Editing a nanobody against a YdhG-like protein

The starting design is a 121-residue nanobody: DVQLVESGGGLVQPGGSLRLSCAASGFTISEYVTGWFRQAPGKEREFIGTILGPFNLIWYAVSEKGRFTISRDNSKNTLYLQMNSLRPEDTAVYYCARVGLYYYGLVTYYWGQGTLVTVSS

Its target is a YdhG-like domain-containing protein from Octadecabacter: MTYAFTSNDARDAFAAFPPRSRTTLMAVRAMIFDIAAAFPPDQNIGCLKETTKWGQPSYATPDTKFATPIRLGLSKADDPAIFTHCQSTVMADFRALAPPELKFDGNRAVHLLNNHPPKLNELAPLIRAALTYRL

Modelled complex:
């Protein structure tokens, strides 16, 4: 699905990404919203809110605080990357079950290499685990 | 015009099986979040499961015990619910739905008309 921006800072951050990385990160953004919308009212994770942290689009549920924040940005090589809080376990748990081809930066990030792009559905467990971290 | 039309309901004996269909029009099911709900007489509508169309990921209600399977056929733009080992408490009107609007945790739906499933001897 397509989701309108409600944060000018997040829209501007996406506009600043290199075109190929922006395309991938916009698809990840749509996946975050699709996953959030898949929870029915009686399995309420709270309200997904799009903001920025350190210039990076950031996704959390501040009303419930159930989510550990998901941030979208670039690696040093300008590849798309998904960042999670380094104090959380969500990236380490994801890495343990992830395809071996995925590239990680410790327990803080997974890189979505432009020259070997992952299938986006392989990232869904990370996104779901982050959104339900304190549920 | 978004439309969802359920079919395949009917009378079935306990332990039996049914496959429900949901023919979608006005949108492409592979691009949207869709799912199944049911409403037993005198009860609130109950979530069964969802399929995240763009990612082909299927999630079931926490209470679901593995008797129901969601699938789809993108070439027919049709969502399915396979129900096995049916019990009298599964008697309900079954609805398919598409997520319509997501706004600050509030989800709206486009609903089908429903198809009645009656499980009795």

All structures and outcomes here are computed, and none is measured. Residues are numbered sequentially along each chain, not by an antibody scheme.

The nanobody sits across the target helix that includes Met31 through Ala38. Binder Val33 in CDR1 and Thr50, Leu52, Phe55 and Trp59 in CDR2 lie against this helix, while framework Phe47 meets target Pro40. In CDR3, Val99 and Tyr102 flank target Ala37, and Tyr104 reaches the target loop at Cys47.

1. Q: Evaluate p.Gly100Asp with p.Tyr104Gly: is the predicted binder better, worse or equivalent? A: Much worse. In CDR3, Gly100 grazes target Met1 and Tyr104 rests on target Cys47. The pair adds a charge and removes a ring, but the variant has no reliable pose to show which matters.

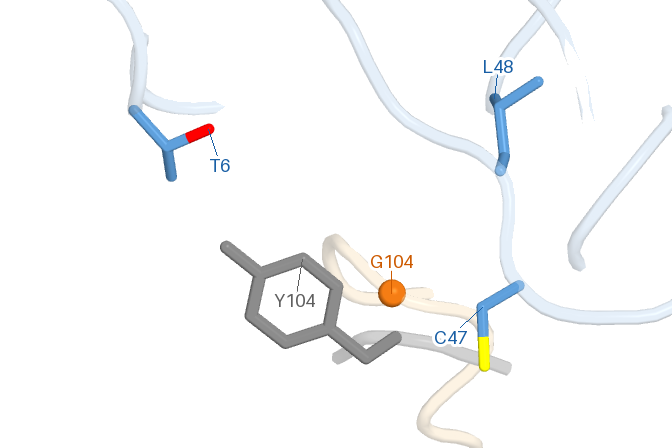
Close-up of p.Tyr104Gly, overlaid on the earlier pose, with the old residue gray, the new one orange and target Thr6, Cys47 and Leu48 blue. Each close-up shows one of several predicted models, with close polar atoms joined by dashes; the text counts only contacts that most of the models share.

2. Q: Should I expect p.Val99Thr to boost binding? A: No, expect a steep decline. Binder Val99 touches target Met1 and Ala37, and with threonine the nanobody cannot be placed confidently. The side chains are similar in size, so the hydroxyl may be unwelcome in this version of CDR3.

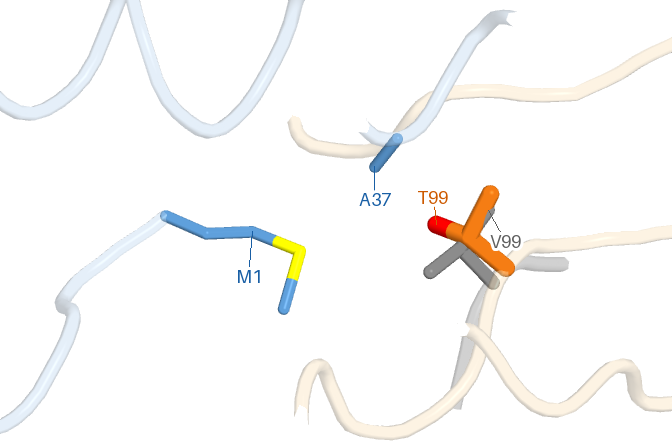
Binder edit p.Val99Thr beside target Met1 and Ala37.

3. Q: True or false: p.Val99Ile with p.Tyr102Asn strengthens predicted binding. A: True, by a large margin, and both enter the running best. Ile99 keeps target Ala37 but leaves Met1. Tyr102 covers target Phe33, Ala36, Ala37 and Leu48 and hydrogen-bonds to the Leu48 backbone, whereas Asn102 makes no lasting contact. However, binder Leu101 gains target Tyr3 and Phe33, and binder Phe55 gains target Ala30. CDR3 may be settling with leucine in this hydrophobic patch, though neither edit is tested alone.

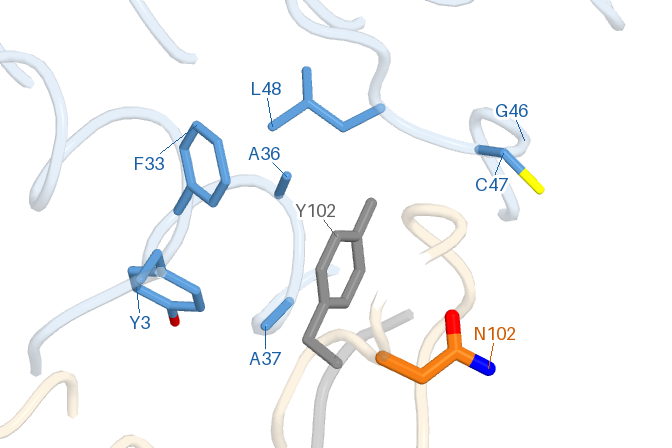
Binder edit p.Tyr102Asn near target Tyr3, Phe33, Ala36, Ala37 and Leu48.

4. Q: Evaluate p.Leu52Tyr: better, worse or equivalent in the prediction? A: Much worse. Leu52 in CDR2 fits against target Asp34, Ile35 and Ala38, and the variant has no dependable pose. A tyrosine ring is probably too bulky so close to the helix.

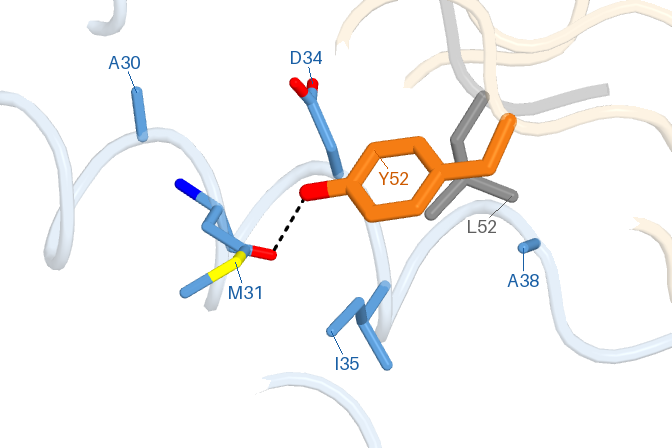
Binder edit p.Leu52Tyr facing target Asp34, Ile35 and Ala38.

5. Q: Should I expect p.Leu101Tyr to boost binding? A: No, expect a large drop. In CDR3, tyrosine keeps leucine's contacts with target Tyr3, Phe33, Ala36, Ala37 and Leu48, adding a hydrogen bond to the Ala36 backbone. Binder Thr50 gains target Ala38, while binder Phe55 loses target Ala30. These contacts do not explain the drop, though the patch may prefer a smaller, nonpolar group.

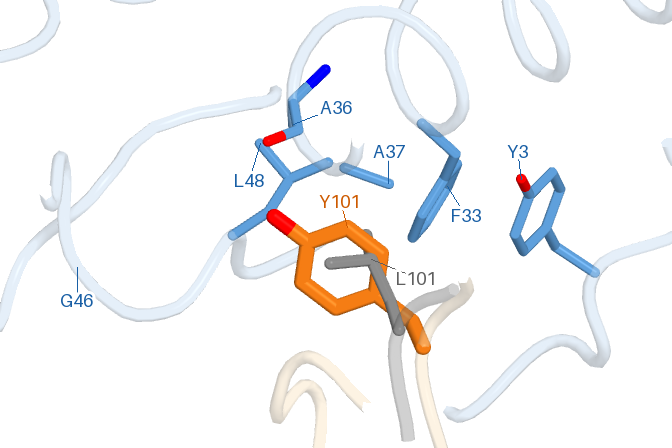
Binder edit p.Leu101Tyr among target Tyr3, Phe33, Ala36 and Leu48.

6. Q: True or false: p.Tyr103Phe with p.Val107Leu strengthens modelled binding. A: False; it gets far weaker. In CDR3, Tyr103 lies on target Thr6, and Val107 brushes target Ala36 and Ala37. Both edits look conservative, yet no trustworthy pose emerges, leaving the cause unclear.

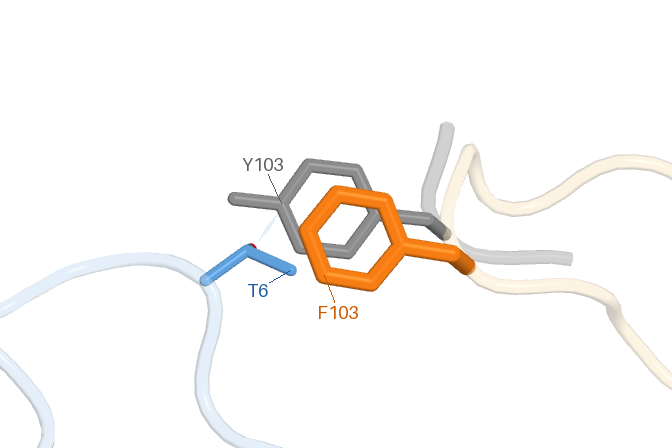
Binder edit p.Tyr103Phe beside target Thr6.

7. Q: Evaluate p.Phe55Tyr with p.Tyr109Met: is the predicted binder better, worse or equivalent? A: Worse. Tyr55 in CDR2 trades target Ala30 for Leu120 and hydrogen-bonds to target Asp34 and the Met31 backbone. Met109 in CDR3 gives up a light touch on target Pro41. Elsewhere, a backbone hydrogen bond to target Met1 disappears, as does binder Leu101's contact with target Tyr3. This round alone cannot apportion the effect.

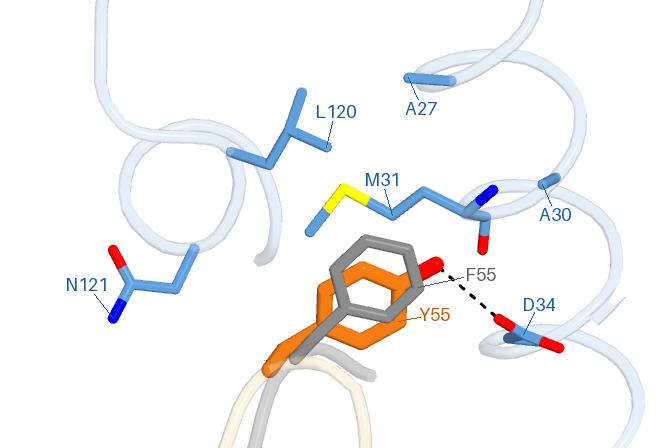
Binder edit p.Phe55Tyr near target Ala30, Met31, Asp34 and Leu120.

8. Q: Should I expect p.Asn56Ser with p.Ile99Val to boost binding? A: No, expect a decline. Position 56 in CDR2 has no stable contact either way. The pose shifts, taking binder residue 99 from target Ala37 to Ala15, and binder Leu101 loses target Tyr3 and Ala36. The shorter side chain may seat CDR3 less well, but serine could also contribute.

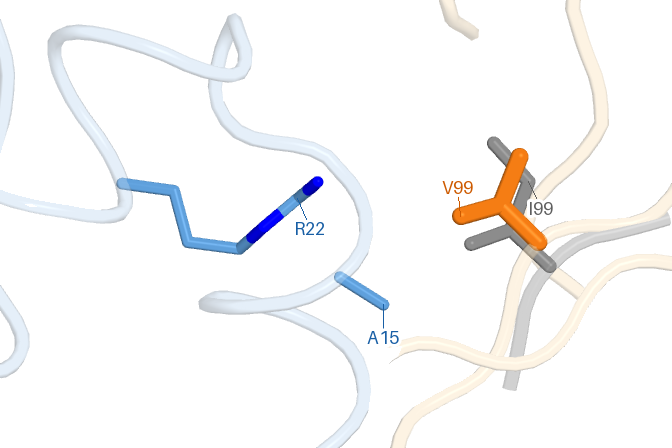
Binder edit p.Ile99Val near target Ala15 and Arg22, with the old binder overlaid on the new pose.

9. Q: True or false: p.Leu101Tyr with p.Leu106Ile strengthens predicted binding. A: False; it falls sharply. Binder Leu101 fills the patch around target Phe33, and Leu106, also in CDR3, rests on target Cys47. The variant's placement is uncertain, but round 5 suggests that Tyr101 could account for the loss.

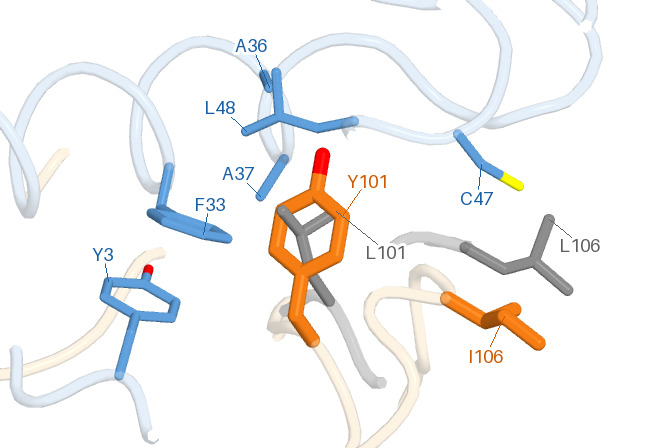
Binder edits p.Leu101Tyr and p.Leu106Ile near target Tyr3, Phe33, Cys47 and Leu48.

10. Q: Evaluate p.Ile99Thr with p.Leu106Arg: better, worse or equivalent in the prediction? A: Better, and both join the running best. Where Ile99 simply touches target Ala37, Thr99 hydrogen-bonds to its backbone. Arg106 keeps the contact with target Cys47, and binder Val107 and Tyr109 settle onto target Ala37 and Pro41, respectively. The contrast with round 2 suggests that threonine's value depends on the surrounding CDR3, which now carries Asn102 and Arg106.

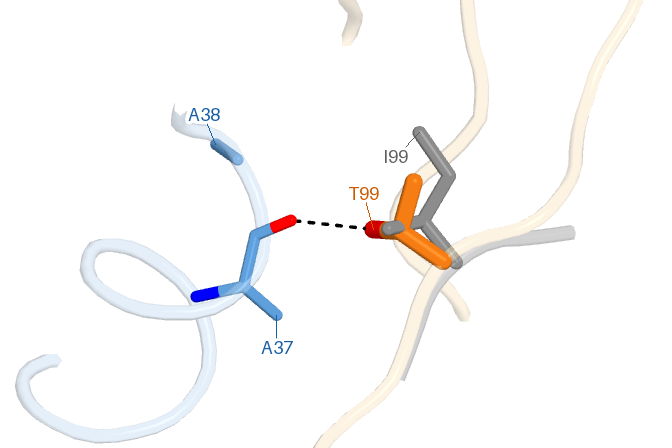
Binder edit p.Ile99Thr beside target Ala37 and Ala38.

11. Q: Should I expect p.Phe55Met with p.Gly105Tyr to boost binding? A: No, expect it to weaken. Met55 keeps target Met31 and reaches Ile35 but leaves Ala30 and Asp34. In CDR3, Tyr105 meets target Thr6, Phe33 and Leu48 and bonds to the Ala4 backbone, yet loses glycine's backbone hydrogen bond with Leu48. Binder Leu101 also loses target Leu48, so the new ring may crowd the loop.

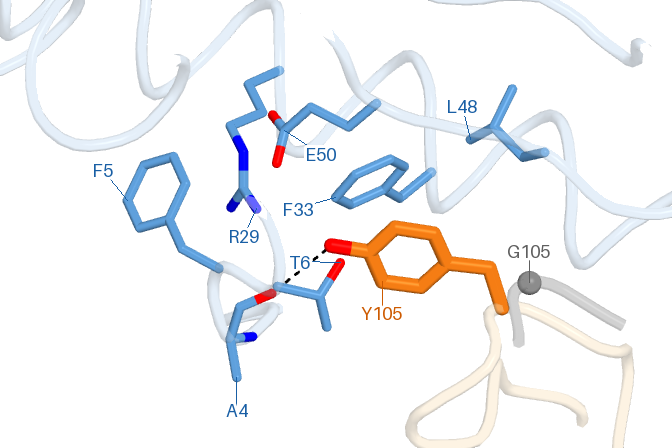
Binder edit p.Gly105Tyr among target Ala4, Thr6, Phe33 and Leu48.

12. Q: True or false: p.Phe55Tyr alone strengthens predicted binding. A: True, it improves, and this becomes the running best. The ring stays on target Met31 and Asp34, leaves Ala30 and reaches Leu120. A backbone hydrogen bond to target Asn121 gives way to bonds with target Asp34 and the Met31 backbone, so the added hydroxyl probably anchors the ring. This points to Met109 as the liability in round 7, although the background differs.

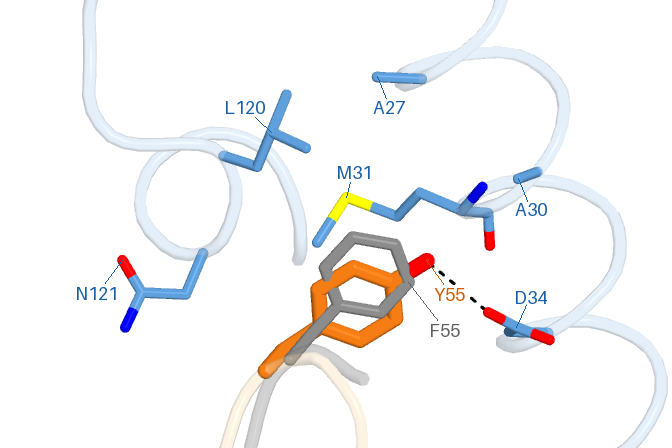
Binder edit p.Phe55Tyr with target Met31, Asp34, Leu120 and Asn121.

13. Q: Evaluate p.Leu57Phe with p.Val107Thr: is the predicted binder better, worse or equivalent? A: Worse. Residue 57 in CDR2 moves from target Asn121 to Ala124, while Thr107 stays on target Ala37. The binder even gains contacts with target Phe39 and Pro41, so the contacts offer no clear explanation.

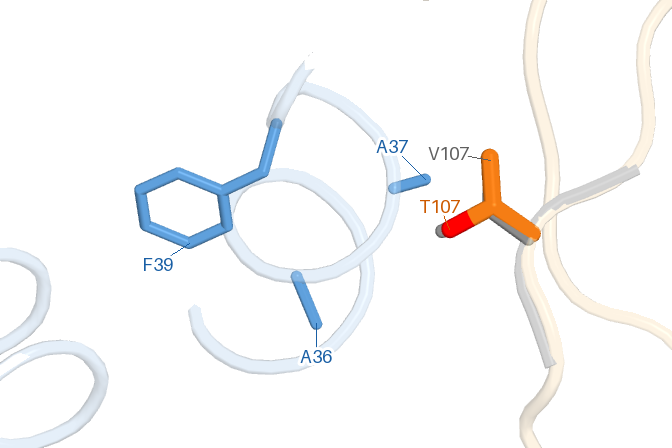
Binder edit p.Val107Thr near target Ala36, Ala37 and Phe39.

14. Q: Should I expect p.Leu57Ile with p.Arg106Leu to boost binding? A: No, expect little change, and neither edit is kept. Ile57 still meets target Asn121 and Leu106 still meets target Cys47, though binder Thr99 sits less snugly on target Ala37. The charge at 106 seems dispensable, hinting that Thr99 drives the gain in round 10.

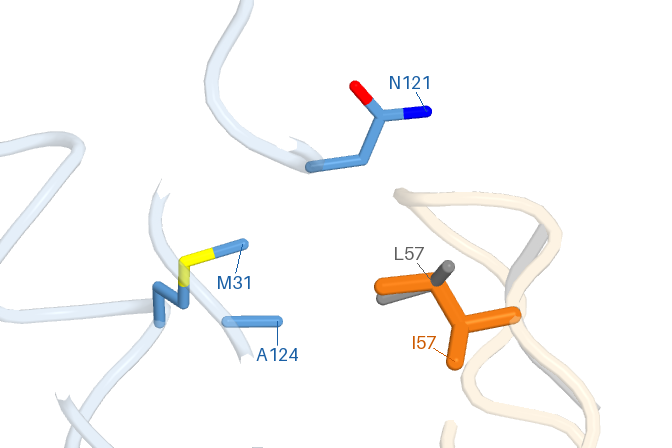
Binder edit p.Leu57Ile near target Met31, Asn121 and Ala124.

15. Q: True or false: p.Tyr55Phe with p.Gly100Asp strengthens modelled binding. A: False; it gets weaker. Phe55 regains its earlier contacts but forfeits the hydrogen bonds to target Met31 and Asp34. Asp100, like glycine, only skims target Met1 and Ala37. Given round 12, the missing hydroxyl is a likely cause.

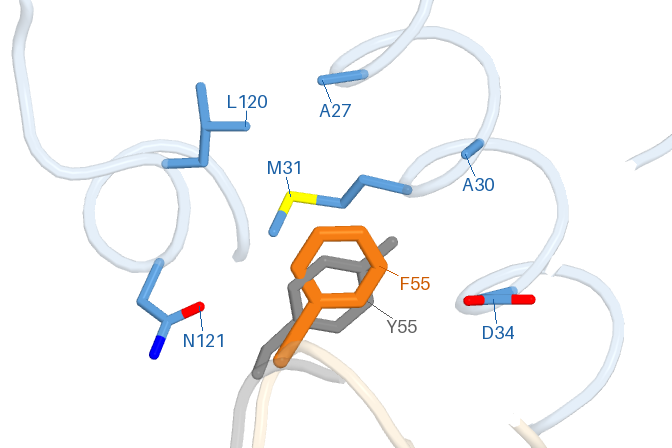
Binder edit p.Tyr55Phe beside target Ala30, Met31 and Asp34.

16. Q: Evaluate p.Glu31Lys: better, worse or equivalent in the prediction? A: Equivalent, so the running best stands. Either side chain at this CDR1 position only grazes target Met1, which probably explains why reversing the charge matters so little.

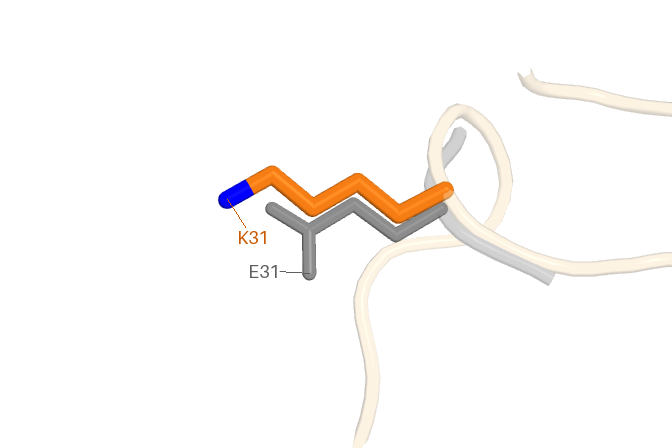
Binder edit p.Glu31Lys, with no target residue close enough to draw.

17. Q: Should I expect p.Ile29Leu with p.Tyr103Leu to boost binding? A: No, expect essentially no change, and neither is carried forward. Position 29 in CDR1 has no persistent target contact before or after. Leu103 loosens tyrosine's contact with target Thr6, suggesting that this contact contributes little.

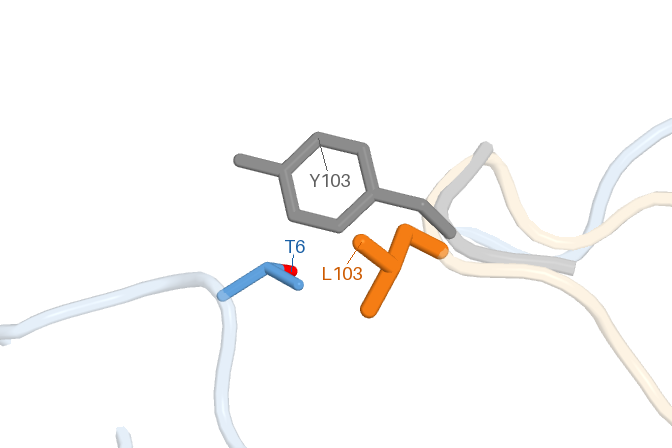
Binder edit p.Tyr103Leu beside target Thr6.

18. Q: True or false: p.Tyr55Gly with p.Gly105Asn strengthens predicted binding. A: False; it gets much weaker. Gly55 loses tyrosine's hold on target Met31, Asp34 and Leu120, and binder Leu52, Thr99 and Leu101 also shed helix contacts. Asn105 keeps the backbone hydrogen bond with target Leu48 and adds side-chain contact there, so losing the ring is the likelier cause.

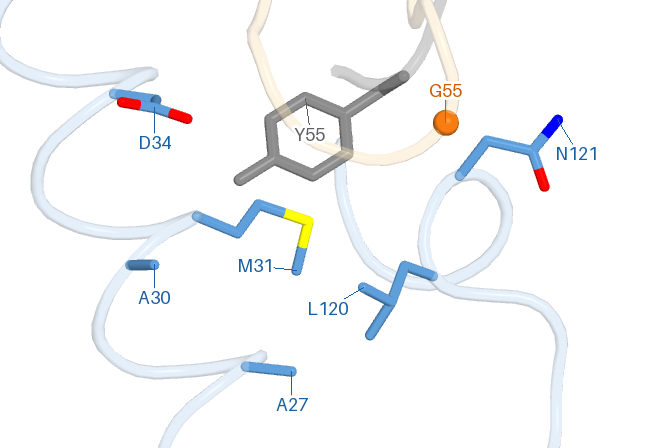
Binder edit p.Tyr55Gly facing target Met31, Asp34 and Leu120.

The best design overall comes from round 12: DVQLVESGGGLVQPGGSLRLSCAASGFTISEYVTGWFRQAPGKEREFIGTILGPYNLIWYAVSEKGRFTISRDNSKNTLYLQMNSLRPEDTAVYYCARTGLNYYGRVTYYWGQGTLVTVSS

It carries p.Phe55Tyr, p.Val99Thr, p.Tyr102Asn and p.Leu106Arg. It is predicted to bind far better than the starting design, with a confidently modelled interface.

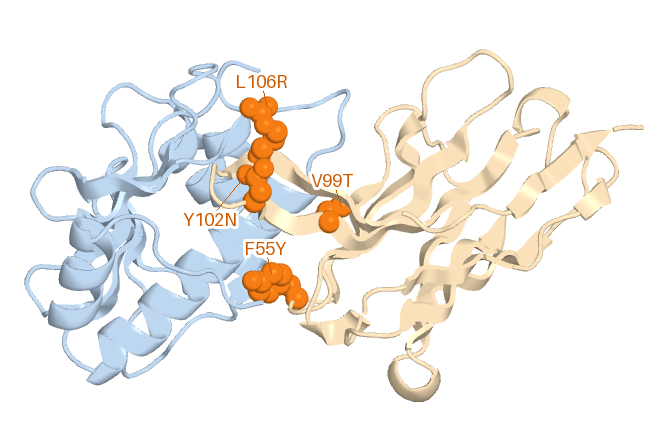
The final complex, with the target pale blue, the binder pale orange and the side chains that differ from the start as orange spheres.

The predictions favor compact, nonpolar side chains along the target helix, supported by well-placed hydrogen bonds. Binder Val33 and Leu52, alongside the larger Trp59, cover target Asp34, Ile35 and Ala38, while binder Leu101 fills the patch around target Phe33 and Leu48. Binder position 55 does best with tyrosine, whose ring and hydroxyl both engage the helix. Threonine at 99 bonds to the target Ala37 backbone, but is favored only in the edited CDR3 that includes Asn102. Binder Gly105 pairs with the target Leu48 backbone, and binder positions 29, 31 and 106 appear more tolerant.

The predictions disfavor tyrosine at binder positions 52 and 101. Designs that remove the ring at 55, or replace Gly100, Gly105, Val107 or Tyr109, also fare worse, although that evidence comes only from paired edits.